# Shaping a helical minibinder against neudesin

This site on human neudesin poses a mixed chemical problem. Aromatic and aliphatic side chains lie among lysines and acidic residues, so a binder must cover greasy surface while leaving polar groups with partners or water.

Target sequence: GQTPRPAERGPPVRLFTEEELARYGGEEEDQPIYLAVKGVVFDVTSGKEFYGRGAPYNALTGKDSTRGVAKMSLDPADLTHDTTGLTAKELEALDEVFTKVYKAKYPIVGYTARRILNEDGSPNLDFKPEDQPHFDIKDEF

Starting binder sequence: NLEKKIQKLFFFMMIQMEKFEAMIEKFKKKKKSEKTFIKELIKFLKSFLKKFIEMLEEILEEL

A model of the two together, with the target as the first chain:
């Protein structure tokens, strides 16, 4: 029989609980600033003029703000992962921002528990990490 | 209400600023020729202005 090759592995996948993610909401200048979109946690520290303490969009940090990004909203009710009731247009906007802003500009540092785990706490077998090849290769000459 | 619609407009503009910054960074890393970059910038600006005007028209129609 054929033995499968061991899976190629990148760095360990870091899981963030809501409590853990909340620690990175930009309250302390010497801590990184994290924000989750579609369950993917991004380090947005390089964008602190947008996301830092006192900055206009700080409210998105320290949590999964998928809904707020999709709706372009900072309402407290929209600062959540929940995409229930979003229109097709809002879901398209979410995917565009996810790809063209967050995956393009900010390194992934982990994933939320909701993305990695099922409701019962078992591993989500459909989970696949996002790639960012432009962060994994040396700058060109 | 009007305040929320204006906030949404500013959010949209912030997103466009971030997209533009990403485009600039790719150009600075010499991933693209100057001609290719300018063509992409033109496409970006056309899309941005179309969506921005649409959002303003929606606000106007609800007033």
């Amino acid at each position: 029989g054929q033995t499968p090759r061991p899976a190629e592995r990148g760095p360990p996948v870091r899981l963030f609980t809501e409590e853990e993610l909340a620690r990175y909401g930009g309250e302390e200048e010497d801590q990184p600033i994290y924000l989750a979109v579609k369950g993917v946690v991004f380090d947005v520290t390089s964008g602190k003029e947008f996301y830092g303490r006192g900055a206009p969009y700080n409210a998105l940090t320290g949590k999964d703000s998928t809904r707020g990004v999709a709706k372009m909203s900072l309402d407290p009710a929209d600062l959540t992962h929940d995409t229930t009731g979003l229109t097709a247009k809002e879901l398209e906007a979410l995917d565009e921002v996810f790809t063209k802003v967050y995956k393009a500009k900010y390194p992934i540092v982990g994933y939320t528990a909701r993305r990695i785990l099922n409701e019962d706490g078992s591993p989500n077998l459909d989970f696949k990490p996002e790639d960012q090849p432009h962060f994994d290769i040396k700058d060109e000459f | 209400n009007l305040e929320k619609k204006i906030q949404k407009l500013f959010f949209f503009m912030m997103i466009q600023m971030e997209k533009f910054e990403a485009m600039i960074e790719k150009f600075k890393k010499k991933k693209k020729s100057e001609k290719t970059f300018i063509k992409e910038l033109i496409k970006f600006l056309k899309s941005f202005l179309k969506k921005f005007i649409e959002m303003l028209e929606e606000i106007l129609e609800e007033l």

The binder has 63 residues in two helices joined by a loop, and the first helix makes most of the contacts. All structures, and all judgments of whether binding rises, falls or holds, are computed rather than measured. Each mutant is made from the running best and compared with it; mutations are always in the binder.

## 1. Position 15

Isoleucine 15, in the first helix, rests against target Val97. The prediction for isoleucine 15 to leucine against neudesin: favorable.

Leu15 keeps that contact, and moving the branch away from the backbone probably suits the helix or the local fit. The mutation is carried forward.

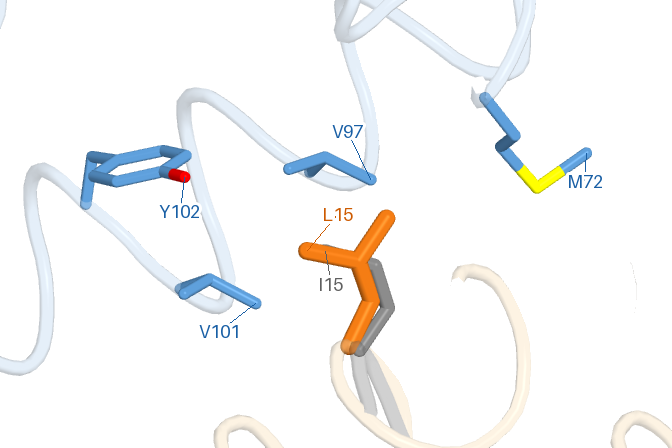
Isoleucine 15 to leucine, with the old side chain gray, the new one orange, and target Met72, Val97, Val101 and Tyr102 blue. Only one of the repeated predictions is pictured each time, with dashes for its possible hydrogen bonds; the description keeps to bonds found in a majority of the models.

## 2. Positions 4, 7, 31 and 54

The mutations are lysine 4 to tyrosine, glutamine 7 to leucine, lysine 31 to asparagine and glutamate 54 to alanine. Lys4 forms a salt bridge with target Asp75, Glu54 grazes target Lys89, and the others have no lasting contact. Introduced together, they give a predicted affinity that is severely compromised.

No reliable bound arrangement emerges, and the set is dropped. Losing the charge opposite target Asp75 may contribute.

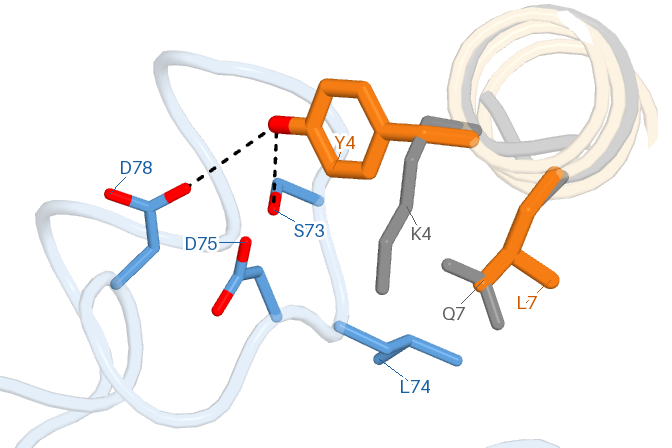
Lysine 4 to tyrosine and glutamine 7 to leucine, near target Leu74 and Asp75.

## 3. Positions 18 and 22

Binder Glu18 lies among target Phe50, Tyr51, Val101 and Tyr106, hydrogen-bonding to both tyrosines and pairing with target Lys105, which binder Ala22 also touches. What is modeled is glutamate 18 to glutamine with alanine 22 to valine, and it appears to enhance binding.

Gln18 gives up the salt bridge but keeps the hydrogen bonds, while Val22 also reaches target Ala104. A neutral amide may be cheaper to bury, and valine may fill more space. Both are kept, with the credit unresolved.

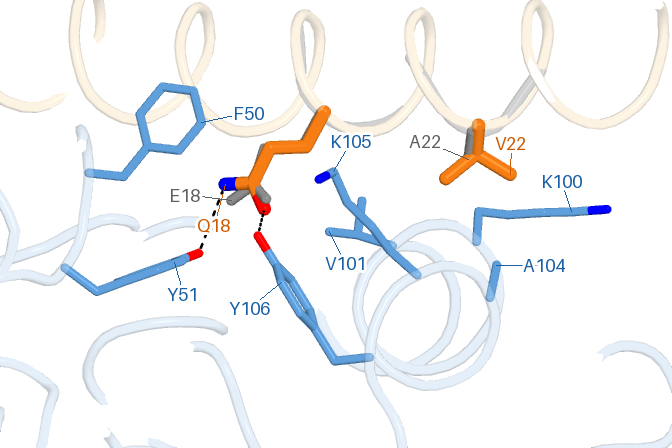
Glutamate 18 to glutamine and alanine 22 to valine, with target Tyr51, Ala104, Lys105 and Tyr106.

## 4. Positions 13, 19, 24 and 31

This mutant combines methionine 13 to leucine, lysine 19 to glutamate, isoleucine 24 to valine and lysine 31 to isoleucine. Only Lys19 engages the target, pairing with Glu96 and touching Lys100 and Val101. When binding is examined, the computed result is a slight gain over the running best.

Glu19 retains only target Lys100, so the contacts do not explain the gain. All four mutations are kept.

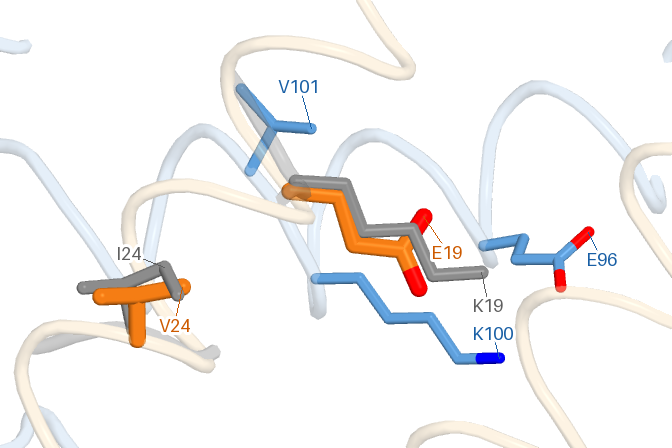
Lysine 19 to glutamate and isoleucine 24 to valine, with target Glu96, Lys100 and Val101.

## 5. Positions 10, 12 and 55

The backbone of binder Phe10 hydrogen-bonds to target Tyr57; binder Phe12 leans on target Met72, which binder Met55 only brushes. If we change phenylalanine 10 to isoleucine, phenylalanine 12 to tyrosine and methionine 55 to glutamate, binding is expected to be far poorer.

Ile10 and Tyr12 keep those contacts, but binder Lys8 and Glu55 lose target Met72. Added polarity near that methionine or between the binder's helices may be costly. None is kept.

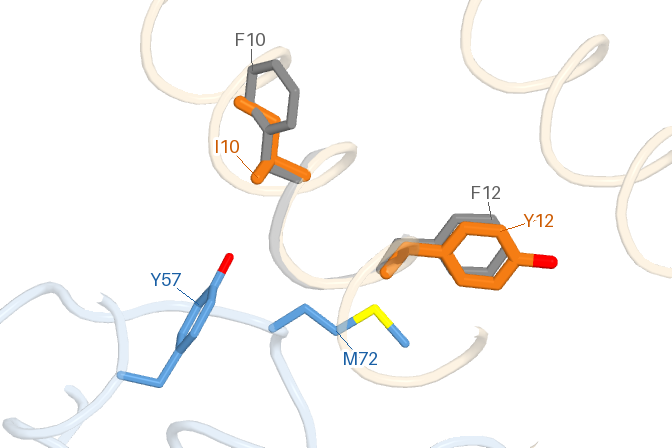
Phenylalanine 10 to isoleucine and phenylalanine 12 to tyrosine, with target Tyr57 and Met72.

## 6. Positions 10 and 52

Binder Phe10 bonds to target Tyr57, while Phe52, in the binder's second helix, has no steady target partner. Phenylalanine 10 to glycine with phenylalanine 52 to leucine yields a binder predicted to grip about as firmly as the running best.

Gly10 preserves the hydrogen bond, as a backbone interaction needs no side chain. The running best stays.

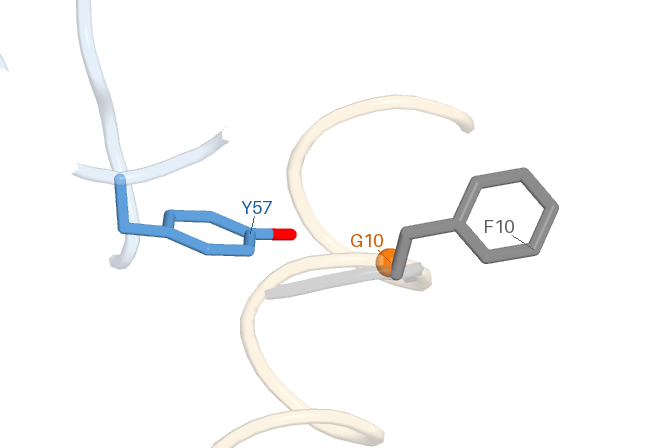
Phenylalanine 10 to glycine, beside target Tyr57.

## 7. Positions 14, 22 and 47

Here we change methionine 14 to histidine, valine 22 to glutamate and serine 47 to lysine. Met14 covers target Phe50 and Tyr57, Val22 meets target Ala104 and Lys105, and Ser47 makes no stable contact. The modeled effect on binding: unfavorable.

Glu22 and Lys47 gain salt bridges to target Lys105 and Glu96, respectively. However, Lys47 approaches the like-charged target Lys100, polar His14 now faces the aromatic rings, and binder Gln18 loses its hydrogen bond to target Tyr51. These costs plausibly outweigh the new pairs, and the set is dropped.

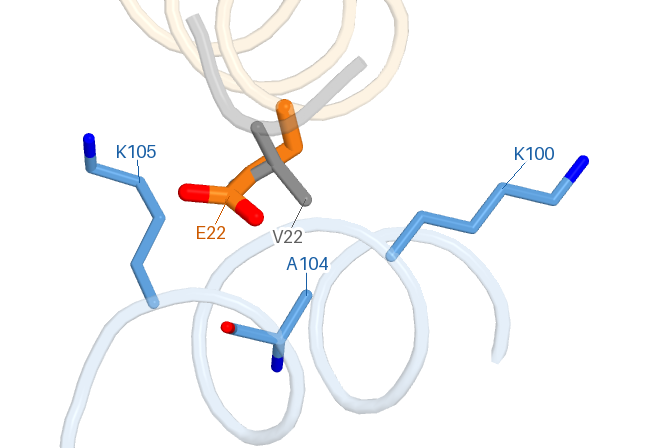
Valine 22 to glutamate, with target Lys100, Ala104 and Lys105.

## 8. Positions 10 and 32

Phenylalanine 10 to glycine, at the backbone bond to target Tyr57, is paired with lysine 32 to isoleucine, at an unengaged loop position. Introduced into the binder, they give a computed affinity that is essentially conserved.

The bond persists and Ile32 finds no partner, again suggesting that the ring at position 10 contributes little. This mutant is set aside.

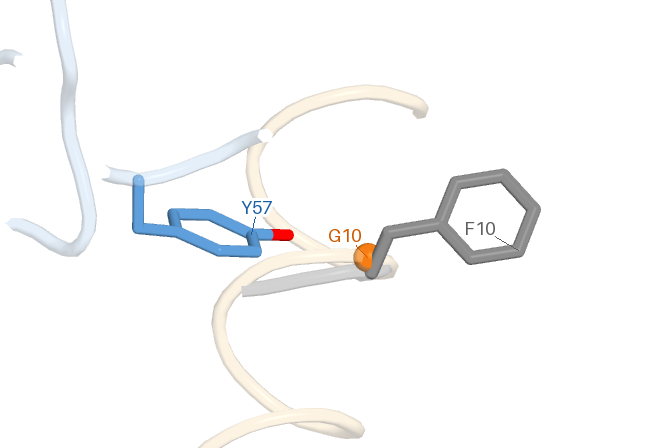
Phenylalanine 10 to glycine, with target Tyr57.

## 9. Position 21

Binder Glu21 pairs with target Lys105 but sits near the negative target Glu49. Glutamate 21 to aspartate is modeled, and it appears to leave binding unaffected.

The shorter Asp21 keeps the bridge and avoids the like charge, so that repulsion is probably minor. The running best is unchanged.

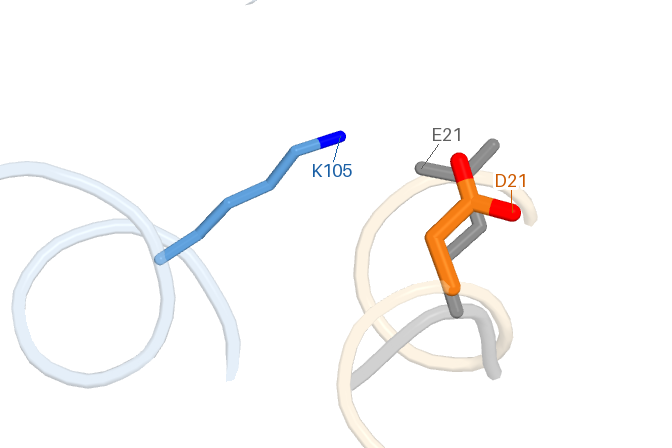
Glutamate 21 to aspartate, beside target Lys105.

## 10. Positions 11, 20, 21 and 27

The mutations are phenylalanine 11 to methionine, phenylalanine 20 to glutamate, glutamate 21 to aspartate and phenylalanine 27 to tyrosine. Phe11 nestles among target Tyr57, Leu60, Met72, Ser73 and Leu74; Glu21 pairs with target Lys105; the others lack steady contacts. For this variant, the predicted result is a loss of binding relative to the running best.

Asp21 keeps its bridge, but Met11 misses target Leu74. A flexible chain may fill this pocket less well than a ring, although Glu20 could also disturb the binder's fold. Nothing is carried forward.

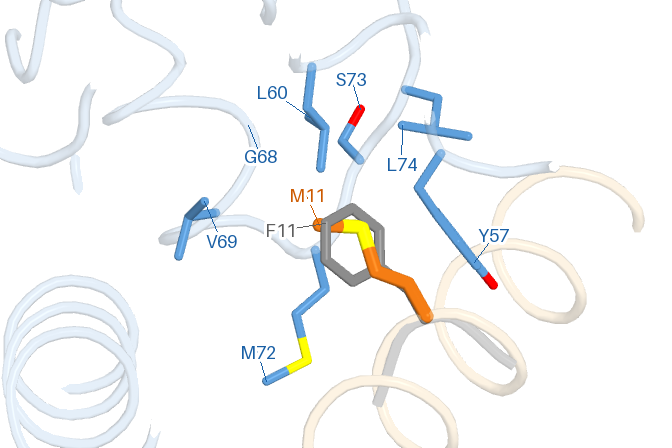
Phenylalanine 11 to methionine, among target Tyr57, Leu60, Met72 and Leu74.

## 11. Positions 17, 19 and 32

Binder Met17 touches target Phe50, binder Glu19 touches target Lys100, and binder Lys32 is unengaged. If we change methionine 17 to serine, glutamate 19 to glutamine and lysine 32 to isoleucine, binding is predicted to be slightly better.

Ser17 only skims target Phe50, Gln19 stays on target Lys100, and Ile32 remains free. The contacts offer no clear reason for the gain. All three are kept.

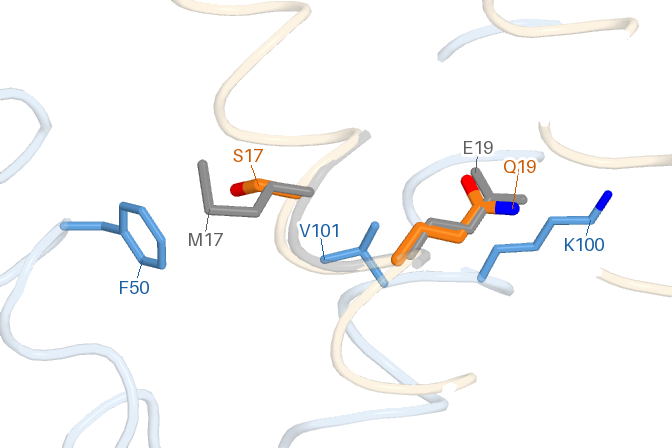
Glutamate 19 to glutamine and methionine 17 to serine, with target Phe50, Lys100 and Val101.

## 12. Positions 10 and 21

Binder Phe10 and Glu21 engage target Tyr57 and Lys105, respectively. Phenylalanine 10 to glycine with glutamate 21 to aspartate yields a binder computed to hold on about as firmly as the running best.

The backbone bond and salt bridge both survive, which probably explains the tie. Neither mutation is kept.

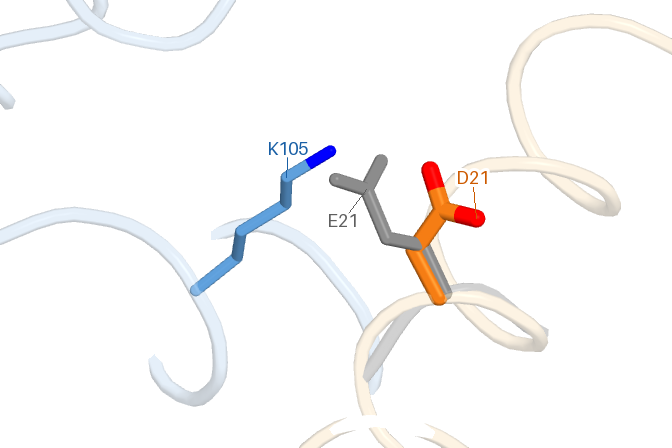
Glutamate 21 to aspartate, with target Lys105.

## 13. Positions 4, 11 and 32

We change lysine 4 to asparagine, phenylalanine 11 to isoleucine and isoleucine 32 to glycine. Lys4 pairs with target Asp75, Phe11 fills the pocket at target Leu60, and Ile32 has no partner. The predicted effect on binding: strongly unfavorable.

Asn4 loses the salt bridge. Ile11 loses target Leu60, Gly68 and the backbone bond to Tyr57, suggesting that it is too short for the pocket, though its share of the damage is not isolated. The set is dropped.

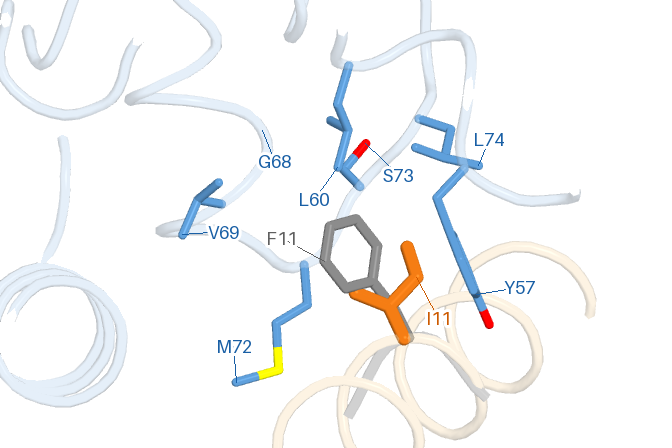
Phenylalanine 11 to isoleucine, among target Tyr57, Leu60, Gly68 and Met72.

## 14. Positions 26 and 30

Neither binder Lys26, late in the first helix, nor Lys30, in its loop, steadily contacts the target. Introducing lysine 26 to tryptophan and lysine 30 to methionine gives a modeled affinity that is about the same.

Trp26 reaches target Ala104, but this peripheral contact apparently adds little. The running best stands.

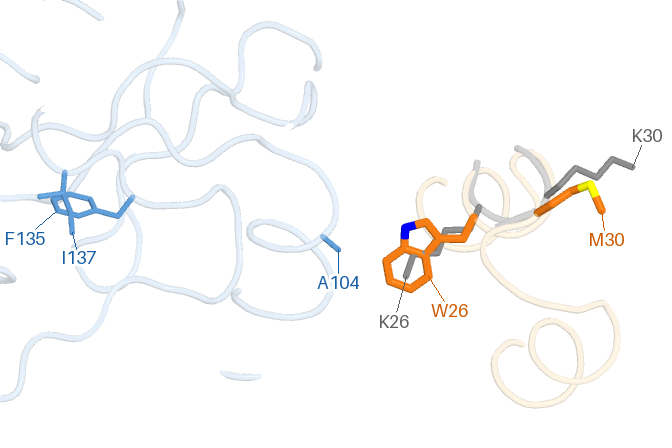
Lysine 26 to tryptophan and lysine 30 to methionine, with target Ala104, Phe135 and Ile137.

## 15. Positions 11, 18, 19 and 36

This mutant carries phenylalanine 11 to isoleucine, glutamine 18 to aspartate, glutamine 19 to tryptophan and threonine 36 to isoleucine. Phe11 occupies its pocket, Gln18 bonds to target Tyr51 and Tyr106, Gln19 touches target Lys100, and Thr36 is unengaged. Modeled together, the mutations appear to impair binding severely.

No dependable complex is obtained, and none is kept. Shortening both residues 11 and 18 may undo two anchoring points at once.

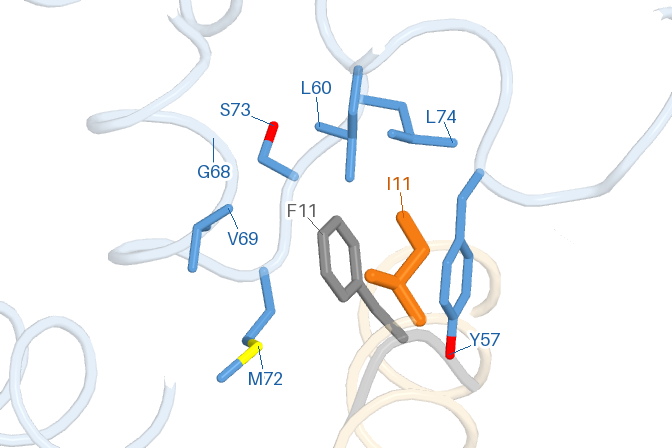
Phenylalanine 11 to isoleucine, with target Tyr57, Leu60 and Leu74.

## 16. Position 3

Glu3, near the binder's amino terminus, makes no lasting target contact. Binding is examined for glutamate 3 to lysine, and the computed result is parity with the running best.

Lys3 is equally unengaged, so charge here probably matters little. It is not retained.

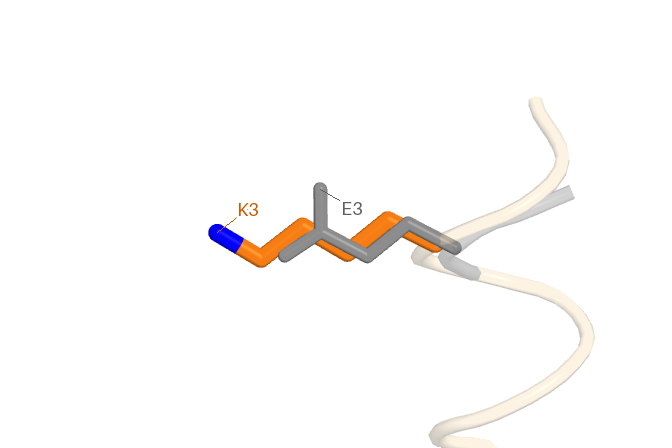
Glutamate 3 to lysine, with no target residue close enough to draw.

## 17. Position 30

Lys30, in the binder's loop, has no regular target partner. If we change lysine 30 to glutamate, binding is expected to be comparable.

Glu30 finds none either, which likely explains the tolerance. The running best is unchanged.

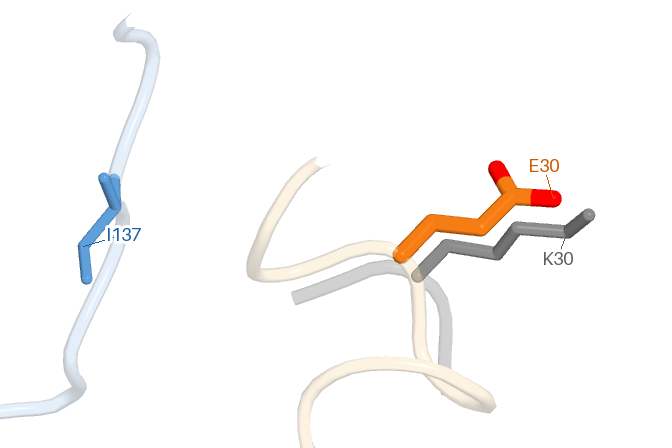
Lysine 30 to glutamate, with target Ile137.

## 18. Positions 17, 21, 30 and 51

The mutations are serine 17 to leucine, glutamate 21 to glutamine, lysine 30 to tyrosine and lysine 51 to histidine. Ser17 grazes target Phe50, Glu21 and Lys51 pair with target Lys105 and Glu96, and Lys30 is free. The combination yields a binder predicted to grip about as firmly as the running best.

Leu17 settles against target Phe50, Gln21 hydrogen-bonds to target Lys105, and both salt bridges disappear. Either they are worth little or the new contacts compensate. The set is not kept.

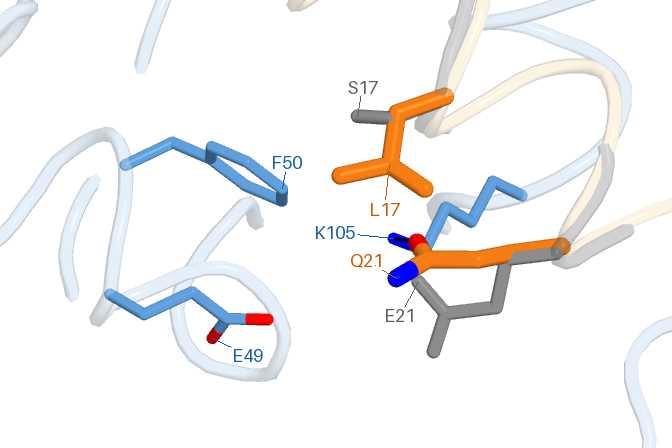
Glutamate 21 to glutamine and serine 17 to leucine, with target Glu49, Phe50 and Lys105.

## 19. Positions 11, 16 and 36

We change phenylalanine 11 to isoleucine, glutamine 16 to serine and threonine 36 to glutamate. Only Phe11, in the pocket at target Leu60, has steady contacts. The prediction for binding to neudesin: strongly unfavorable.

The binder cannot be placed with confidence, and the set is dropped. Loss of the ring is the likeliest cause, since every mutant containing Ile11 fares far worse, although that mutation is never tested alone.

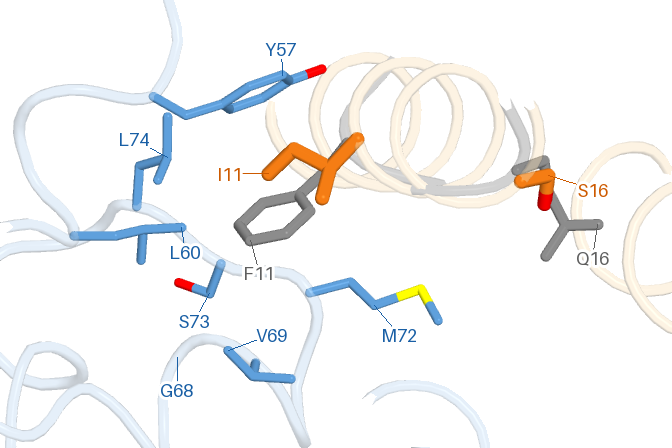
Phenylalanine 11 to isoleucine and glutamine 16 to serine, with target Tyr57, Leu60, Met72 and Leu74.

## What the predictions favor

The overall best is mutant 11, predicted to bind far better than the start, with a confidently modeled interface. It carries Leu13, Leu15, Ser17, Gln18, Gln19, Val22, Val24, Ile31 and Ile32.

Final binder sequence: NLEKKIQKLFFFLMLQSQQFEVMVEKFKKKIISEKTFIKELIKFLKSFLKKFIEMLEEILEEL

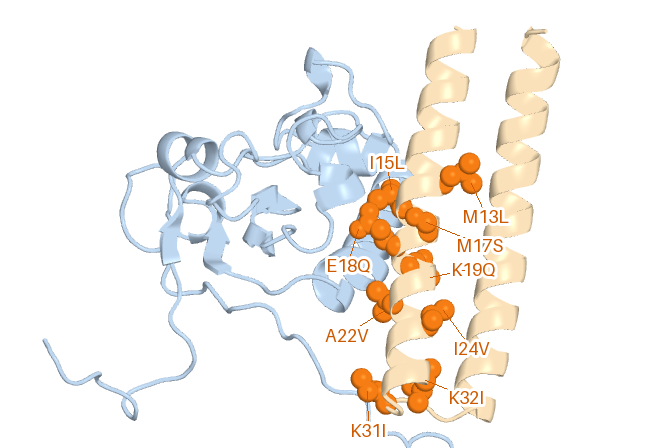
The whole final complex, with the target pale blue, the binder pale orange, and side chains that differ from the start as orange spheres.

The predictions favor an interface carried by the binder's first helix. Its hydrophobic face has phenylalanine at 11 among target Tyr57, Leu60, Met72 and Leu74, methionine at 14 over target Phe50 and Tyr57, and leucine at 15 against target Met72, Val97 and Tyr102. Farther along, they favor neutral glutamine at 18, hydrogen-bonded to target Tyr51 and Tyr106, together with valine at 22 against target Ala104 and Lys105.

Lysine at 4, opposite target Asp75, seems worth preserving, although it is only ever replaced alongside other mutations. With the same caveat, the predictions discourage removing the ring at 11 or adding polarity at 12, 14, 22 and 55. Position 10 tolerates glycine and position 21 aspartate, while extra salt bridges and loop contacts bring no dependable predicted gain.